# A nanobody against UPF0102 protein BHAP_0762 from Bifidobacterium

Target sequence: MNDVPPDQLTLQELYDAIADYTLPPAMLGVLGEHIAARWLEEHGYTVISRNWHSRFGELDLVVMNADRRLIFVEVKTRRSTRFGIPQESVTARKQANLKRTVAYWFMEPEHRIPHIGTRFDVIAILAPIGMEPTVNHIEGAF

Starting nanobody, numbered sequentially like the target: QVQLVETGGGLVQPGGSLRLSCTASGFTGEIYLMTWYRQAPGKQRELVAVINSGGGQTNYTDSVRGRFTISRDNTKNMVYLQMNSLKPEDTAVYYCNVNLSSSWGQGTQVTVSS

Backbone model:
Amino acid sequence: MNDVPPDQLTLQELYDAIADYTLPPAMLGVLGEHIAARWLEEHGYTVISRNWHSRFGELDLVVMNADRRLIFVEVKTRRSTRFGIPQESVTARKQANLKRTVAYWFMEPEHRIPHIGTRFDVIAILAPIGMEPTVNHIEGAF
Amino acid sequence: QVQLVETGGGLVQPGGSLRLSCTASGFTGEIYLMTWYRQAPGKQRELVAVINSGGGQTNYTDSVRGRFTISRDNTKNMVYLQMNSLKPEDTAVYYCNVNLSSSWGQGTQVTVSS
């Protein structure tokens, strides 16, 4: 079932797909973002938008938690720790770009969503070939 | 550390007007986004208005559109909320925020009652 679109896969199917050694390198980040979205859904979050684009950049995921806080999630995915543990931090330059992108996200009419406030999170995924991935959710990363 | 000070609240009758001000200090870098939120008694805090760094693009929650105007003074790091045609349902503590900071001020109370 490697031809099934990732948005139709269960979390376990995504884990199996990302662990497959035949996965094209270009698909690693794509599957990582789908894993993050499905993982968040299973942990009580509602996905509001995916891969939203503006001229300043894109937002990987926008989700809402049970308290109705709007959360902007950056997803980072790596195959191994041979070259270091996946970075959980976001550079100051990237933080500024993300916040600028969020300003444009709020200007879309469909994003008039009641919420109590905002937060920026990171989901860091370590996805070794042949093994189940590790998902690390860092709330309020910046 | 970011500090936010809201002023301009008060008691007004329905149909009245108020102008809220927000002063932001203790931050570094560019301001990309300024917002107003409000929290009515017993309710969750909600977004009211947003203005981007250029000052030309704004958005509002539906219940205040056409009555409230957000604006900013780029030279002073200040944001304003002009509130016209006030209704009892606008009664709340109003909070500003800059760059979606996790810091909140004490807010300013707006009370609309006949």

All structures and binding changes described here were computed, not observed in an experiment.

## Round 1

The first variant combined Tyr32Phe in CDR1 with Leu100Asp in CDR3. Tyr32 had hydrogen-bonded to and packed against target Arg100, while Leu100 lay against target Val102, Phe106, Thr118 and Phe120. Following these substitutions, the nanobody was predicted to bind more weakly, and the starting design remained the incumbent. No reliable pose emerged. Losing a hydroxyl and putting a charge on a largely nonpolar patch could each have been costly.

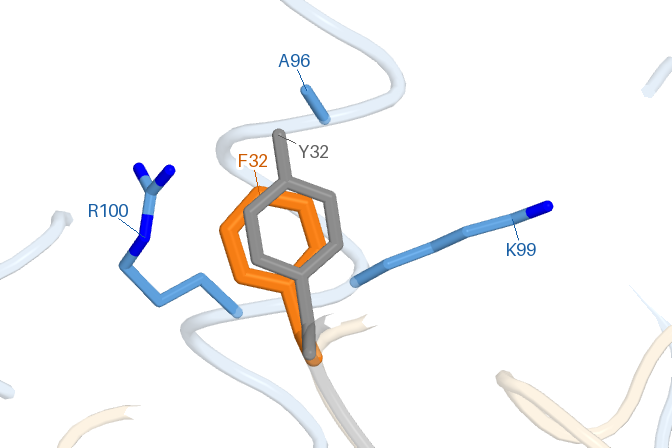
Tyr32Phe is overlaid on the earlier pose near target Ala96, Lys99 and Arg100, with the old side chain gray, the new one orange and target residues blue. Dashes in these pictures mark polar contacts in a single prediction; a bond that most other predictions lack is treated as absent in the text.

## Round 2

Asn99Glu and Leu100Val altered neighboring CDR3 positions. Asn99 had only grazed target Lys99, and Leu100 occupied the nonpolar patch. The variant seemed, by prediction, to bind more strongly than the incumbent, and replaced it. Glu99 packed against target Lys99 and formed a salt bridge with it. Val100 kept target Thr118 and Phe120 but traded Val102 and Phe106 for Phe72 and Arg119, while binder Asn59 gained packing on target Arg112. Charge pairing and a better fit to the target's strands may both have helped.

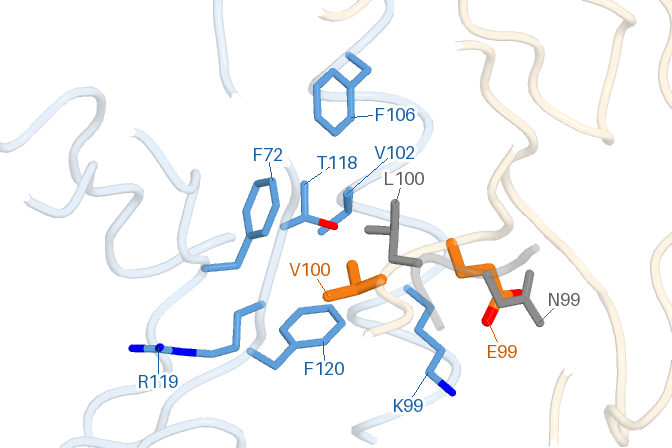
Leu100Val and Asn99Glu are shown with target Phe72, Lys99, Thr118 and Phe120.

## Round 3

Tyr32Leu and Leu33Thr both changed CDR1. In the incumbent, Tyr32 rested on target Lys99 and Arg100, and Leu33 on target Ala103 and Phe106. When binding was modelled, the result was a large loss relative to the incumbent. The variant had no dependable pose, perhaps because smaller side chains covered the target helix poorly.

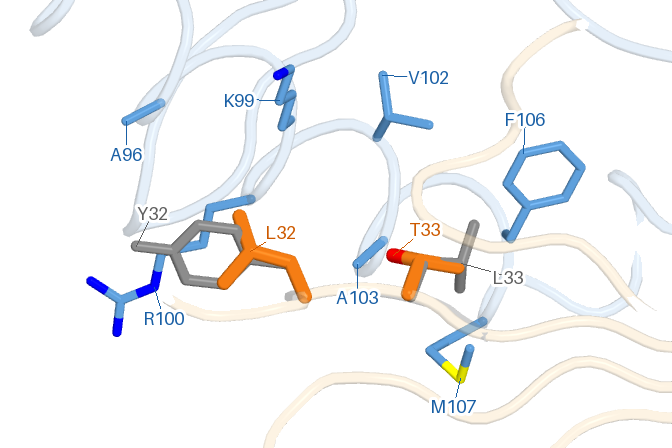
Tyr32Leu and Leu33Thr are overlaid on the earlier pose beside target Lys99, Arg100, Ala103 and Phe106.

## Round 4

Asn59Tyr in CDR2 accompanied Glu99Leu. Asn59 had hydrogen-bonded to the backbone of target Phe106 and packed on Arg112, while Glu99 paired with target Lys99. After these changes, predicted binding was much weaker, and the pair was discarded. The complex could not be modelled with confidence. Leucine cannot form a salt bridge, and tyrosine was probably too long to reproduce the backbone hydrogen bond.

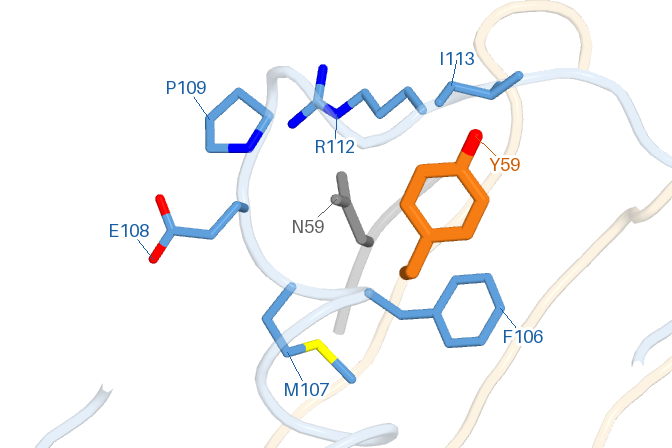
Asn59Tyr is shown near target Phe106, Met107 and Arg112.

## Round 5

Gln57Val changed a CDR2 residue that lay against target Met107. Val100Leu restored the original side chain where valine had touched target Phe72, Thr118, Arg119 and Phe120. This variant appeared in the model to bind far less strongly than the incumbent. Its placement was uncertain. Leucine had been compatible with the starting pose, so shortening residue 57 may have contributed.

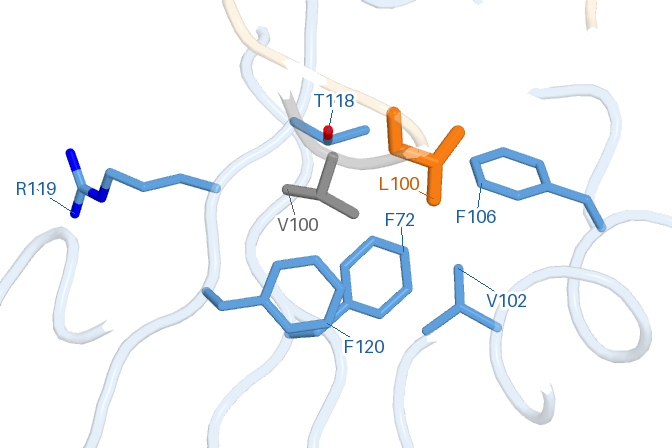
Val100Leu is shown among target Phe72, Thr118, Arg119 and Phe120.

## Round 6

Tyr32Arg replaced the ring lying on target Lys99 and Arg100. Asn52Phe enlarged a CDR2 residue that had only brushed target Ala103, Tyr104 and Met107. The binding prediction showed a large loss against the incumbent, with no trustworthy pose. Arginine may have been repelled by the two basic target residues, and phenylalanine may have been too bulky.

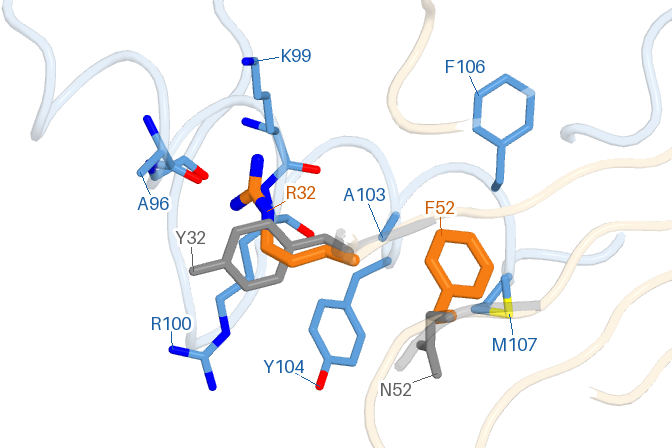
Tyr32Arg and Asn52Phe are overlaid on the earlier pose near target Lys99, Arg100, Tyr104 and Met107.

## Round 7

Leu33Ile and Val50Ile altered the side chains touching target Ala103 and Phe106, and target Met107, respectively. With both in place, the nanobody was expected to bind much more weakly, and neither was kept. No convincing complex was found. Both positions stayed hydrophobic, which suggested that shape mattered, although the contacts did not explain so large a loss.

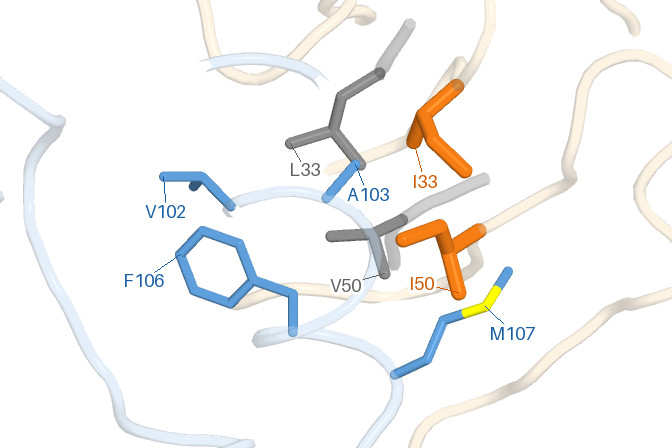
Leu33Ile and Val50Ile are shown with target Ala103, Phe106 and Met107.

## Round 8

Leu33Lys was paired with Ile51Glu in CDR2. Leu33 had sat against target Ala103 and Phe106, whereas Ile51 scarcely reached target Met107. The variant's computed binding fell far below the incumbent's, and its pose was unresolved. Lysine probably suited the nonpolar surface poorly. Position 51 usually faces a nanobody's core, so glutamate may also have disturbed the fold.

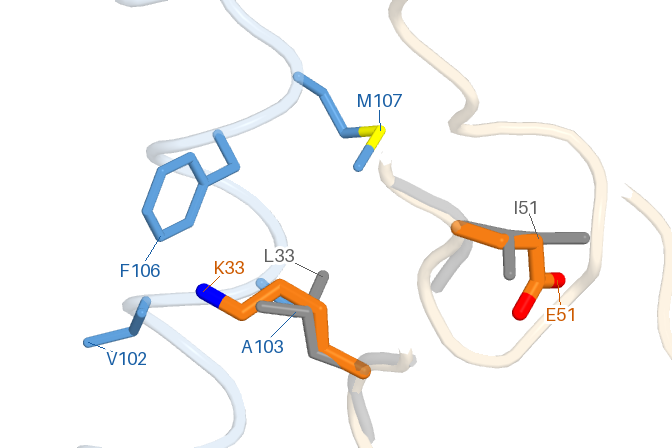
Leu33Lys and Ile51Glu are overlaid on the earlier pose beside target Ala103, Phe106 and Met107.

## Round 9

Asn52Ile and Gly55Asp both lay in CDR2. Asn52 had marginal contact with target Ala103, Tyr104 and Met107, and Gly55 had no lasting contact. For binding, the predicted result was a gain, and this variant became the incumbent. Ile52 packed against all three target residues, while Asp55 packed on and hydrogen-bonded to target Tyr104. Binder Asn59 exchanged its packing on target Arg112 for Met107. The pair probably supplied both nonpolar cover for the helix and a partner for the tyrosine's hydroxyl.

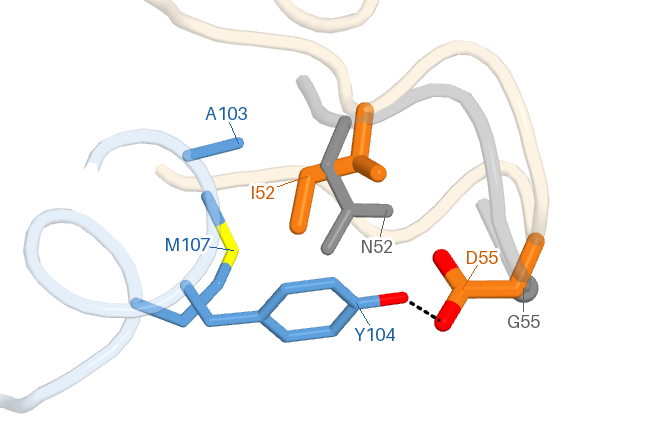
Asn52Ile and Gly55Asp are shown with target Ala103, Tyr104 and Met107.

## Round 10

Leu33Ile and Asn59Tyr were next combined. Leu33 had contacted target Ala103 and Phe106, while Asn59 bonded to the backbone of target Phe106 and leaned on Met107. Following the substitutions, modelled binding was much weaker, and the incumbent stood. No pose was well defined. Altered branching at 33 and a disrupted hydrogen bond at 59 were both plausible causes.

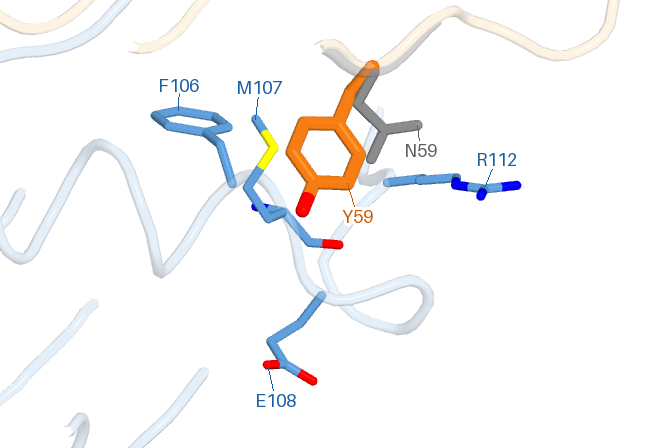
Asn59Tyr is overlaid on the earlier pose near target Phe106, Met107 and Arg112.

## Round 11

Val100Leu returned alongside Ser101Asp in CDR3. Val100 had covered target Phe72, Thr118, Arg119 and Phe120, and Ser101 just skimmed target Thr118. The variant seemed to bind less strongly than the incumbent in the prediction. Leu100 kept target Thr118 and Phe120 and reached Val102, but lost Phe72 and Arg119. Asp101 found no stable partner, and binder Tyr32 no longer packed on target Lys99. Compact valine may have fitted the strand surface better.

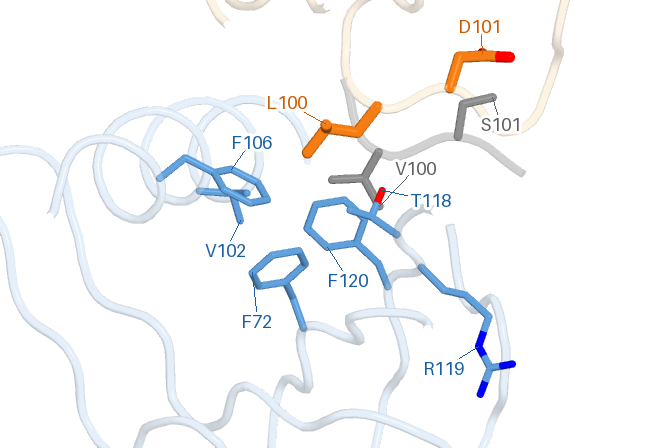
Val100Leu and Ser101Asp are shown with target Phe72, Val102, Thr118 and Phe120.

## Round 12

Leu33Phe was joined by Ser53Ile in CDR2. Leu33 had packed against target Ala103 and Phe106, while Ser53 made no consistent contact. The computed effect on binding was a gain, and both substitutions passed into a new incumbent. Phe33 retained the leucine's partners and added target Val102, and binder Val50 now reached target Phe106. Ile53 still had no regular partner. The larger ring probably filled the nonpolar patch better, though an indirect effect of Ile53 could not be excluded.

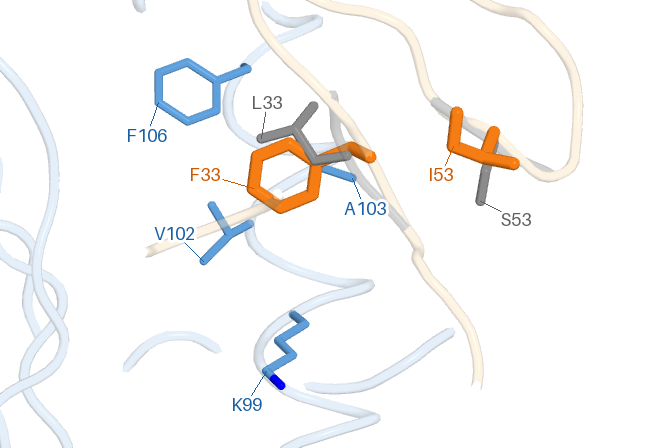
Leu33Phe and Ser53Ile are shown with target Val102, Ala103 and Phe106.

## Round 13

Ile52Thr changed the residue covering target Ala103, Tyr104 and Met107, and Ser101Ile changed the one grazing target Thr118. With these substitutions, the nanobody was predicted to bind much more weakly, so both were dropped. The pose shifted, leaving Thr52 only faintly in touch with the helix and Ile101 without a persistent contact. Binder Val50 lost target Phe106, and Val100 lost target Phe72. Threonine, like the original asparagine, was probably too small and polar to pack well here.

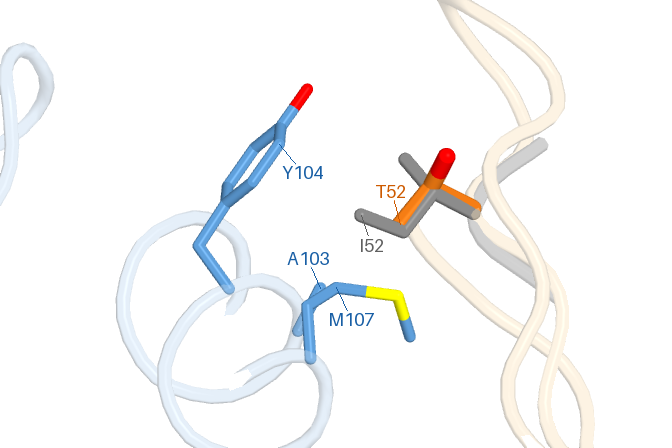
Ile52Thr is shown beside target Ala103, Tyr104 and Met107.

## Round 14

Tyr32Met and Phe33Tyr revisited CDR1. Tyr32 had packed on target Ala96, Lys99 and Arg100, hydrogen-bonding to the arginine, while Phe33 covered target Val102, Ala103 and Phe106. The variant appeared to bind less strongly than the incumbent when modelled. Met32 preserved the packing but not the hydrogen bond. Tyr33 and binder Val50 both lost target Phe106, and Val100 lost target Phe72. A hydroxyl thus seemed useful at 32 but unwelcome at 33, although the two effects were not separated.

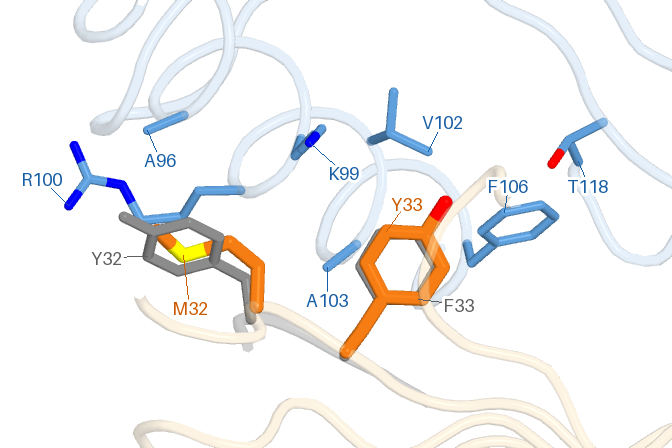
Phe33Tyr and Tyr32Met are shown with target Lys99, Arg100, Val102 and Phe106.

## Round 15

Tyr32Gln and Asn59Trp replaced two hydrogen-bonding residues. Tyr32 had engaged target Ala96, Lys99 and Arg100, and Asn59 the Phe106 backbone and Met107 of the target. The predicted outcome for binding was a large loss relative to the incumbent. The nanobody adopted a different pose, with Gln32 hydrogen-bonded to target Lys99 and packed on Phe120, and Trp59 against target Arg100 and Tyr104. These contacts apparently could not compensate for the original arrangement.

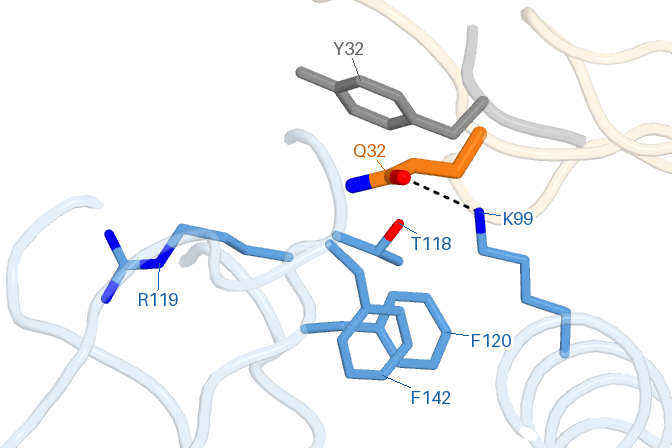
Tyr32Gln is shown near target Lys99 and Phe120, with the old binder laid onto the new pose.

## The resulting design

The best design came from round 12 and carried Leu33Phe, Asn52Ile, Ser53Ile, Gly55Asp, Asn99Glu and Leu100Val. It was predicted to bind far better than the starting nanobody, with a confidently modelled interface.

Final sequence: QVQLVETGGGLVQPGGSLRLSCTASGFTGEIYFMTWYRQAPGKQRELVAVIIIGDGQTNYTDSVRGRFTISRDNTKNMVYLQMNSLKPEDTAVYYCNVEVSSSWGQGTQVTVSS

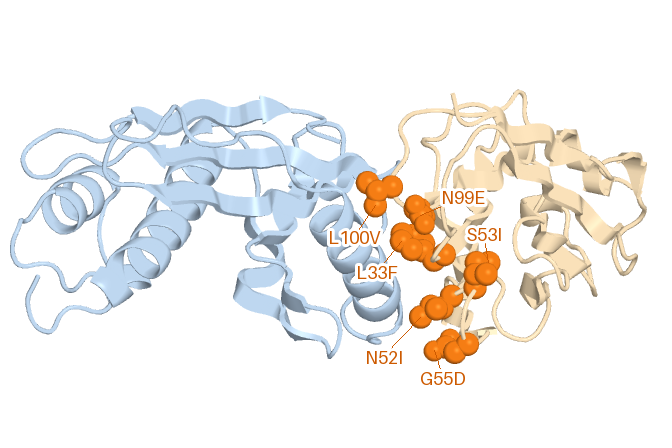
The whole final complex is shown with the target pale blue, the binder pale orange and the side chains that differ from the start as orange spheres.

## What this target wants from a binder

The predictions favored a nonpolar center with matched polar partners around it, though substitutions always came in pairs and individual roles were inferred. Binder Phe33, Val50 and Ile52 covered the target helix from Val102 to Met107, and compact Val100 fitted against target Phe72, Thr118, Arg119 and Phe120.

Around them, the favored design placed acidic Glu30 and Glu99 opposite target Arg100 and Lys99, with Tyr32 lying along both basic side chains. Asp55 hydrogen-bonded to target Tyr104, and the small amide of Asn59 to the target's Phe106 backbone. The framework, never varied, also took part: Tyr37, Gln44, Arg45 and Leu47 met the target loop from His115 to Gly117, and Asp62 paired with target Arg112.

The predictions disfavored variants that replaced Tyr32, put a large aromatic at 59, introduced polar or β-branched residues at 33, or placed a charge at 51 or 100. Each gain instead turned a marginal contact into a substantial one or extended existing packing, while leaving Tyr32 and Asn59 in place.